Mutating a nanobody against a Marinomonas STAS domain protein

The target is a STAS domain-containing protein from an unclassified Marinomonas, possibly one domain of it: MMVLAEQERMICVKGDYTPTDLMGFHAQLDQCLAGLSKPKDLDLTHLQGSDSGLITLLLSFQRHANENQWQVKLINASDGIKGLIELSQLNEFFTLVEEDKPSLSSSL

The starting binder is a nanobody: DVQLVESGGGLVQPGGSLRLSCAASESTISPYIMAWYRQGPGEQRELVAVIGKKGGIFYADSVKGRFTISRDNAKNMVYLLMSNLRPEDTAVYYCNRFGRKPWGQGTQVTVSS

Structure prediction before any mutation:
Amino acid sequence: MMVLAEQERMICVKGDYTPTDLMGFHAQLDQCLAGLSKPKDLDLTHLQGSDSGLITLLLSFQRHANENQWQVKLINASDGIKGLIELSQLNEFFTLVEEDKPSLSSSL
Amino acid sequence: DVQLVESGGGLVQPGGSLRLSCAASESTISPYIMAWYRQGPGEQRELVAVIGKKGGIFYADSVKGRFTISRDNAKNMVYLLMSNLRPEDTAVYYCNRFGRKPWGQGTQVTVSS
């Protein structure tokens, strides 16, 4: 089950991707995004999975940022997610970064 | 600013094909990621396909293998070739620059026997 946690500088996605959870989680993410008044990065450090359904979620996140003219990052995408992005040649859509303490990286 | 006009929709039988077109008129599409979305009756608008500036392509699972997105930067056109259409593909289809808020009127696709 995927869980979303909004923090000051990040939206954190945690847990295991399952296809049955995707529709509900996508709606939850979209609702969270609609409520933002400032840019937040997407923290993927604790997300497991590498399915095309996850790419749809990442595109929704990135589209929302682009609609607001916000510069945002995908933090600590798994090797599976990075591989899927590379295989589909979607690197130009995203800014992928690696961080040691992505949640609260500007605070401990 | 890019003005985008969708066309090519219509009524088709299940299993049929349509080619949607998206014409840009005010500026070039070449520096932009382009996308097709759709909105069915009573549904939210959903991503169908995206095409990057360098040819990266992603399809929603519901259309993968049946739809083909392409672009012609010289003609300022984006296309969606839809094959093996199903009733659940019935929707208004929208072309847009990825992440741009203004939506066009769209083009209606209706798949019915």

The site is mostly helical. Target I55, L59, L90 and F93 offer hydrophobic surface, bordered by polar residues including T56, R63, E67, S88 and E92. Numbering runs sequentially along each chain rather than by an antibody scheme, and mutations are always in the binder. All structures and binding outcomes here are computed, and none has been measured.

The G55A variant, set against the starting design, is predicted to be a stronger binder. This CDR2 glycine only grazes target E92, whereas alanine rests against target Q89, and binder F98 gains a backbone hydrogen bond to target N66. The methyl may add a little packing in this setting. The variant becomes the running best.

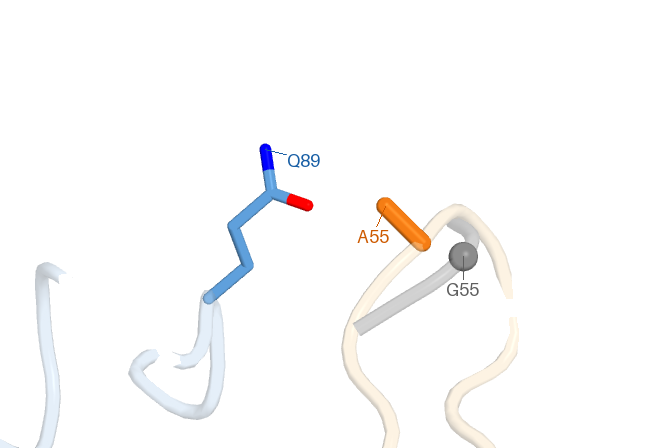
G55A beside target Q89, with the old side chain gray, the new one orange and the target's residues blue. These views use one predicted model apiece and draw its polar contacts as dashes; a bond that most other predictions lack is treated as absent in the text.

After I57V/F98N/K101N, predicted binding deteriorates sharply, and no reliable complex emerges. Binder I57 and K101 make only glancing contacts, but F98 in CDR3 lies against target L59, Q62, R63 and F93. Losing that ring is the likeliest cause, although the mutations are not separated.

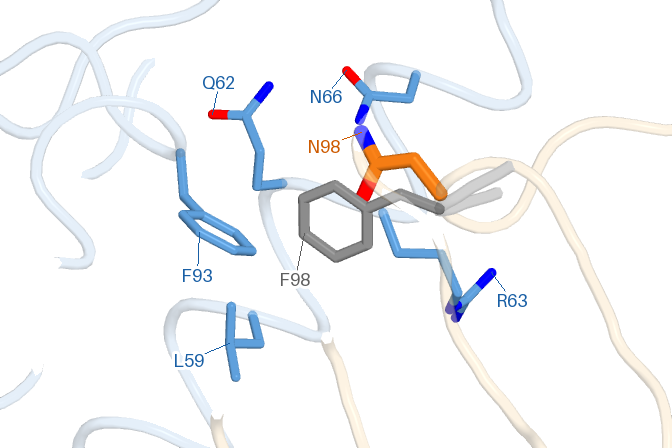
F98N overlaid on the earlier pose, with target L59, Q62, R63, N66 and F93.

The computed verdict on I33K/G52M/F98Q is much worse, with no dependable pose. Binder I33 in CDR1 sits against target E92 and F93, which G52 just brushes. The variant replaces two hydrophobic contacts with polar side chains and adds bulk at a glycine, and any of these could be responsible.

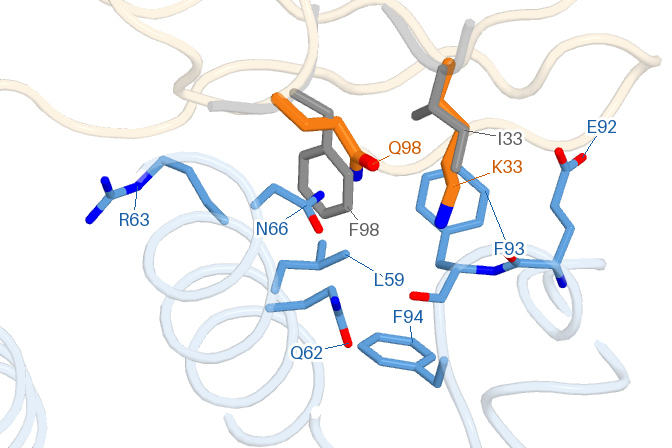
F98Q and I33K overlaid on the earlier pose, near target L59, R63, E92 and F93.

The K53S/K54R/F58K variant is predicted to be a far weaker binder, and its placement is uncertain. Both CDR2 lysines bond to target E92 through their backbones, which substitution could preserve. Binder F58, however, covers target S52, I55, T56, L59 and L90, a largely nonpolar patch that probably suits a charge poorly.

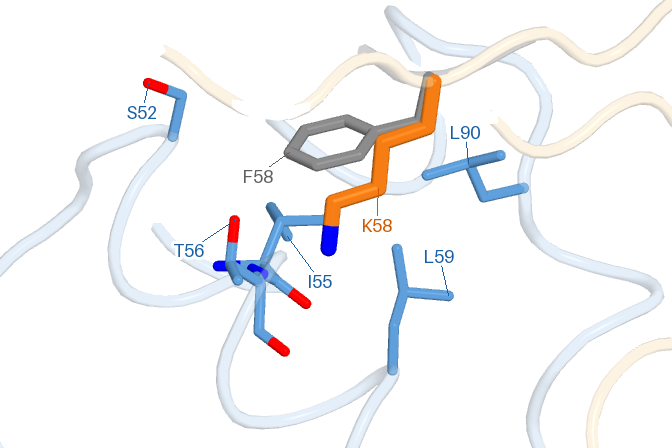
F58K overlaid on the earlier pose, with target S52, I55, T56, L59 and L90.

Modelled binding after G52N/I57L/F58H falls steeply, leaving no credible pose. These mutations enlarge the glycine near target E92 and F93, reshape a side chain near target S88 and L90, and make the ring at 58 polar. Their effects cannot be told apart here.

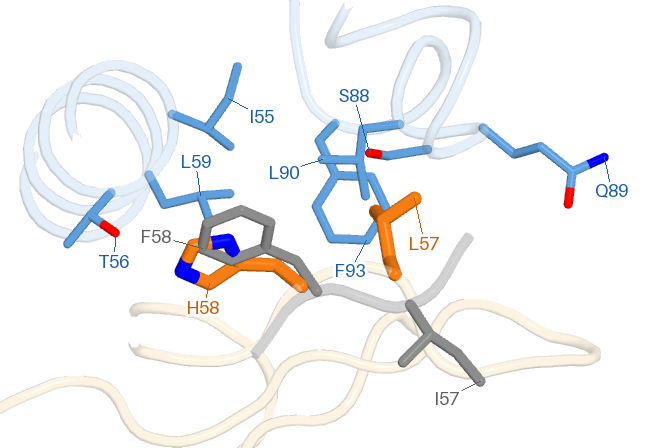
F58H and I57L overlaid on the earlier pose, near target I55, T56, L59, S88 and L90.

For V50I/I57W/F58N, the prediction is much worse, again without a settled complex. Binder V50 nestles against target L59 and F93. Larger side chains at 50 and 57 may crowd the interface, while asparagine at 58 gives up the ring.

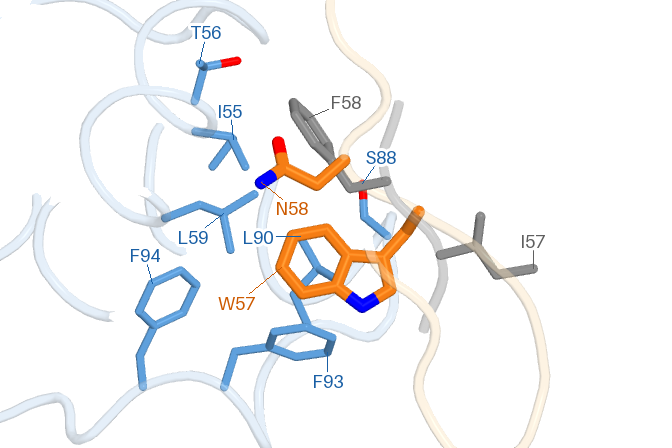
F58N and I57W overlaid on the earlier pose, near target I55, L59, S88, L90 and F93.

The F58A variant is predicted to be a far weaker binder, with no trustworthy pose. This single mutation shows that position 58 matters on its own. A methyl presumably cannot fill the space that phenylalanine occupies among target I55, L59 and L90.

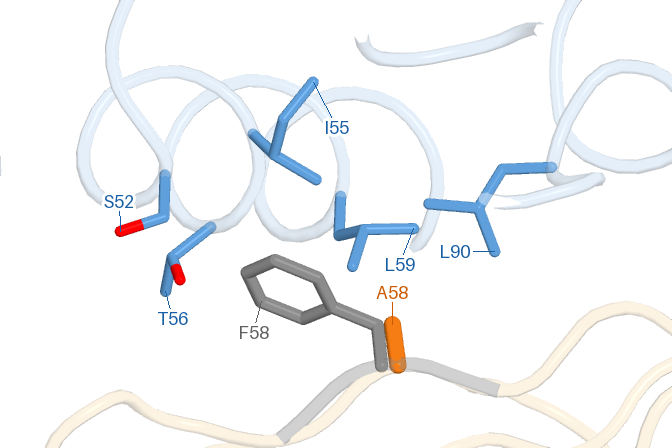
F58A with target S52, I55, T56, L59 and L90.

Predicted binding after I33L/F58H/R100Y improves. Binder L33 keeps the contacts with target E92 and F93. H58 covers the same patch as phenylalanine and adds a hydrogen bond to target T56, so histidine can be accommodated here. In CDR3, R100 leaned on target N66, whereas Y100 makes a backbone hydrogen bond to target R63.

Elsewhere, binder I57 and G99 form backbone bonds with target S88 and E67 respectively, and binder N96 bonds to target R63, while binder F98 loses its bond to target N66. No single mutation can claim the gain, and all three pass into the running best.

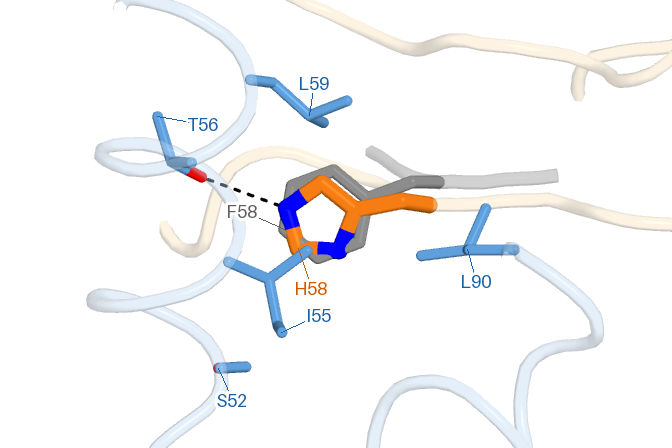
F58H with target S52, I55, T56, L59 and L90.

The computed verdict on K53R is steady. Arginine keeps the backbone hydrogen bond to target E92 and adds a salt bridge to it. Exposed ion pairs compete with water, which may be why this one brings no clear gain. The running best is unchanged.

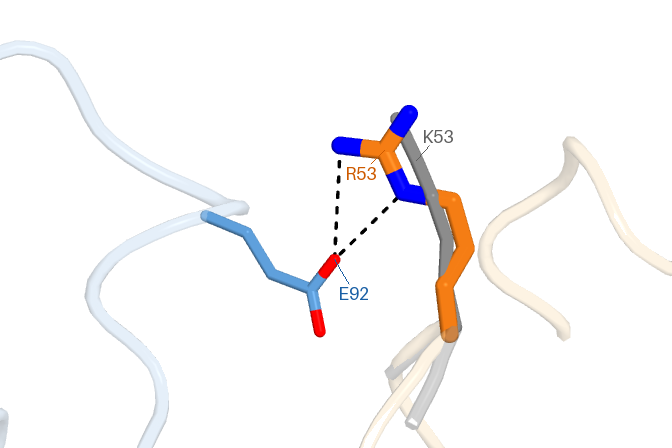
K53R beside target E92.

The L33I/K54R/A55G variant, set against the running best, is predicted to be a weaker binder. Locally little suffers: I33 still meets target E92 and F93, R54 makes a backbone bond to target E92, and G55 skims target Q89 as alanine did. However, binder V50 loses target L59, and binder N96 and Y100 lose their bonds to target R63, suggesting a small shift in how the nanobody sits.

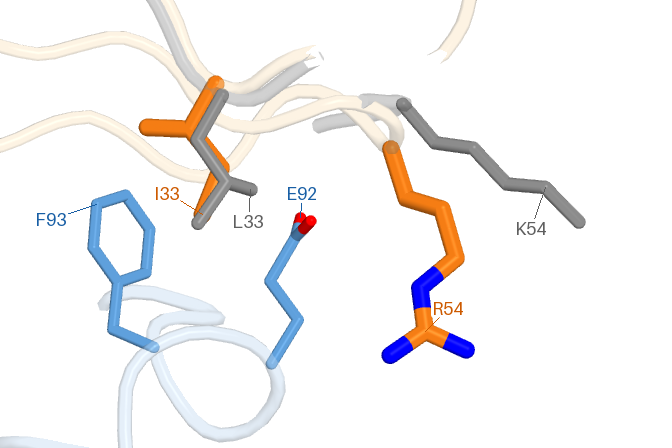
L33I and K54R with target E92 and F93.

After G56N, modelled binding deteriorates severely, and no convincing pose remains. This CDR2 glycine lightly touches target S88, Q89, L90 and E92. There may be no room for a side chain, or the loop may need a backbone shape that glycine adopts most easily.

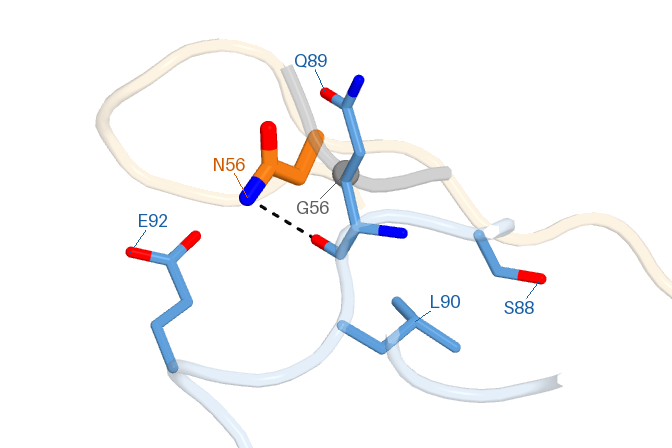
G56N with target S88, Q89, L90 and E92.

The prediction for K53Q/H58M/N96Y is much worse, with the complex unresolved. The variant removes a positive charge beside target E92, the ring that bonds to target T56, and the CDR3 amide that bonds to target R63. Any of these losses could contribute.

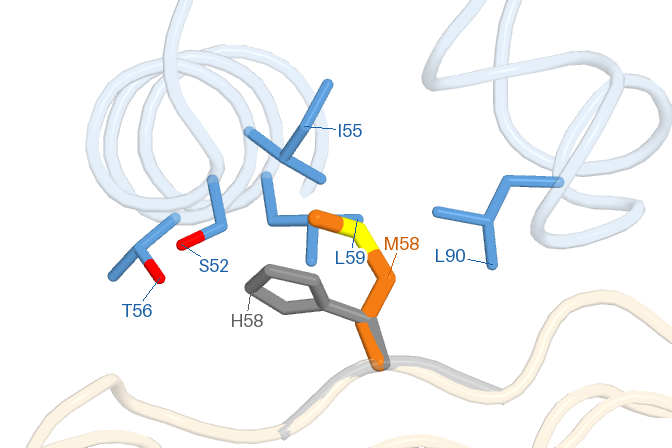
H58M overlaid on the earlier pose, with target S52, I55, T56, L59 and L90.

The T28S/K53R/A55G variant is predicted to be a stronger binder. Position 28 in CDR1 has no lasting target contact before or after. R53 again forms its salt bridge with target E92, G55 stays in light contact with target Q89, and binder K54 regains a backbone bond to target E92. K53R alone was neutral, and A55G undoes an earlier gain, so the contacts do not fully explain this result. All three mutations are carried forward.

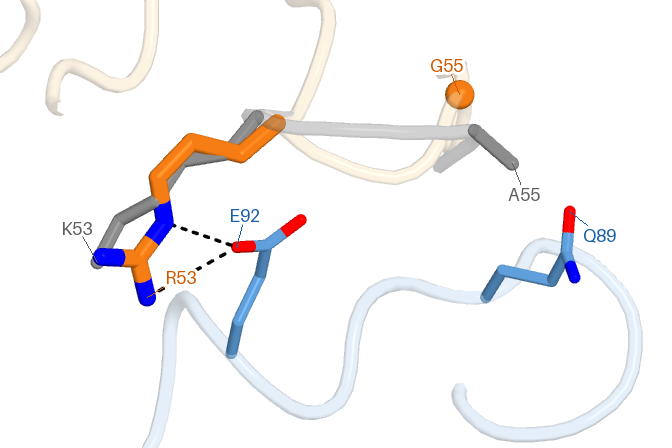
K53R and A55G with target Q89 and E92.

Predicted binding after R53S/Y59W/G99R drops heavily, with no reliable placement. Serine forfeits the salt bridge to target E92, and tryptophan enlarges a residue that only grazes target T56. Binder G99 bonds backbone to backbone with target E67, an approach so close that arginine may not fit.

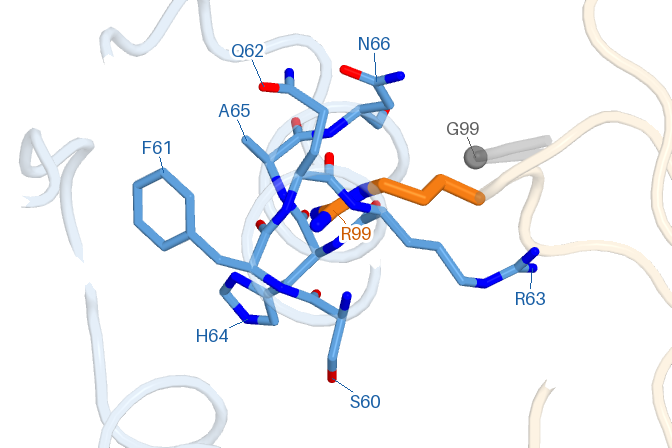
G99R overlaid on the earlier pose, near target Q62, R63 and N66.

The computed verdict on V50I/G56L/G99H is much worse, and the pose is uncertain. Isoleucine adds bulk against target L59 and F93, while two glycines near the target acquire large side chains. Given G56N, the change at 56 might be enough by itself.

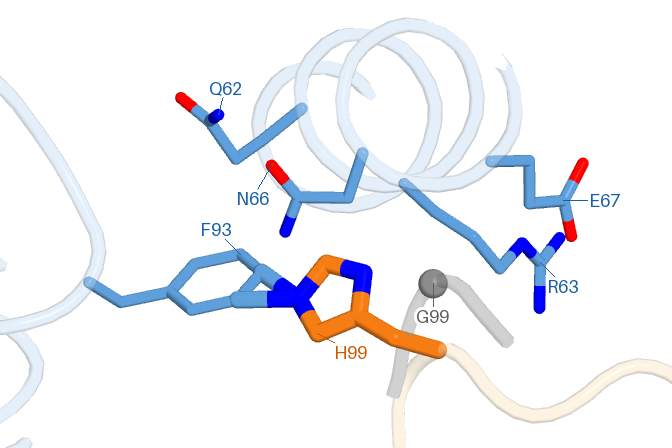
G99H with target Q62, R63, N66, E67 and F93.

The L33Q/V50K/K54R variant is predicted to be a far weaker binder, lacking any dependable pose. Binder L33 and V50 both touch target F93, and burying an amide and a charge there is probably costly. K54R is a less likely culprit, since an earlier variant carrying it kept its pose.

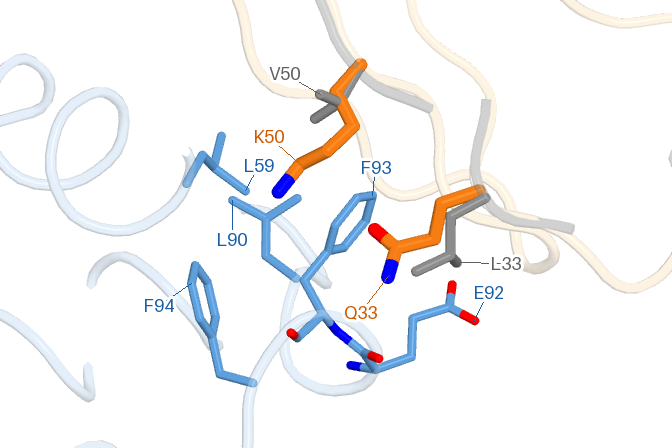
L33Q and V50K overlaid on the earlier pose, near target L59, L90, E92 and F93.

Modelled binding after G56L/F98Y/K101L worsens greatly, with no credible complex. Tyrosine adds a hydroxyl to the ring lying against target L59 and F93, and leucine replaces a lysine that brushes target E67. Because G56 also changes, this says little about tyrosine itself.

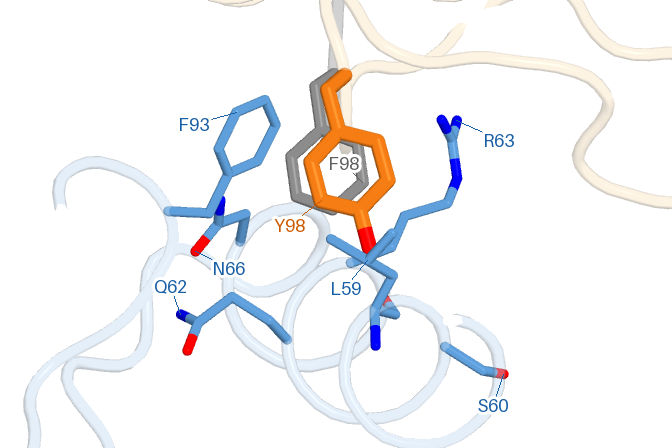
F98Y overlaid on the earlier pose, with target L59, Q62, R63, N66 and F93.

For R53H/G56T/F98L, the prediction is much worse, and the binder finds no settled position. Histidine is unlikely to keep the salt bridge to target E92, and leucine lacks the flat face that F98 offers target R63 and F93. Replacing G56 again confounds the reading.

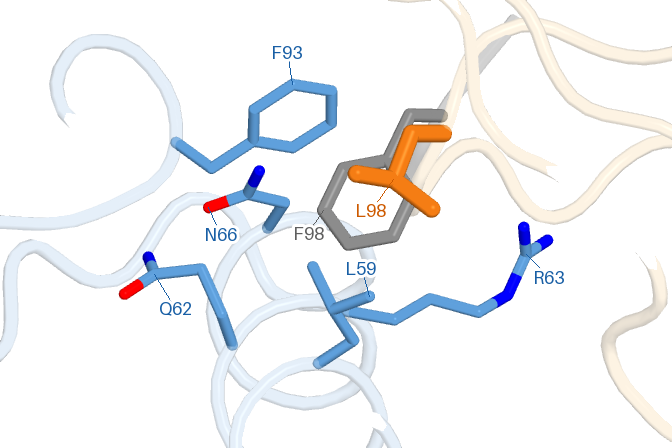
F98L overlaid on the earlier pose, with target L59, Q62, R63, N66 and F93.

The L33I/K54E/H58F variant is predicted to be a far weaker binder, although it keeps a defined pose. E54 retains the backbone bond to target E92 but brings a like charge next to it. F58 cannot hydrogen-bond to target T56, I33 touches target F93 but no longer E92, and binder V50 loses target L59. Repulsion plausibly adds to these losses.

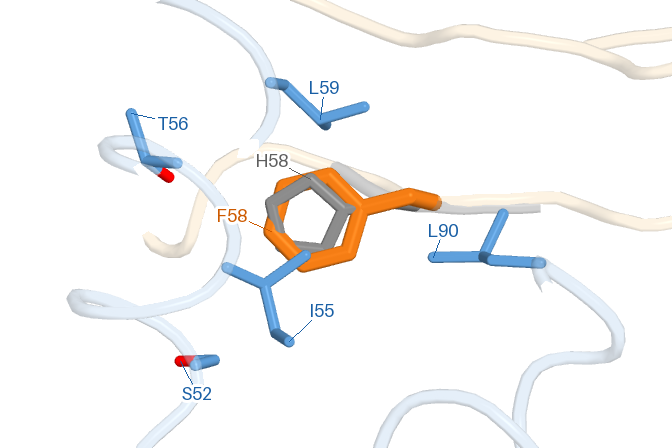
H58F with target S52, I55, T56, L59 and L90.

The best design overall carries T28S/I33L/K53R/F58H/R100Y, with glycine restored at 55. It is predicted to bind far better than the start, through a confidently modelled interface: DVQLVESGGGLVQPGGSLRLSCAASESSISPYLMAWYRQGPGEQRELVAVIGRKGGIHYADSVKGRFTISRDNAKNMVYLLMSNLRPEDTAVYYCNRFGYKPWGQGTQVTVSS

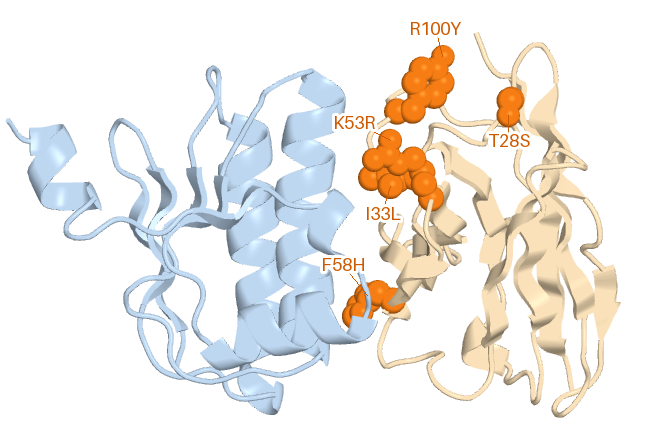
The final complex, with the target pale blue, the binder pale orange and side chains that differ from the start as orange spheres.

The predictions favor a binder that covers the target's hydrophobic patch and hydrogen-bonds around its rim. Binder position 58 appears to need a ring over target I55, L59 and L90, and histidine also bonds to target T56. Binder L33, L47, V50 and F98 supply nonpolar cover for target L59 and F93. Every variant replacing V50 or F98 fared badly, though always with other mutations present.

At the rim, the predictions favor arginine or lysine at binder 53 and lysine at 54 beside target E92, along with backbone bonds from binder I57 to target S88 and from binder G99 to target E67. Target R63 is held by hydrogen bonds from binder N96 and Y100 and flanked by binder Y37 and W103.

They argue most directly against stripping position 58 to alanine or replacing G56. On evidence from combined mutations only, they also discourage polar side chains at 33 and 50, bulk at G52 and G99, and a negative charge next to target E92.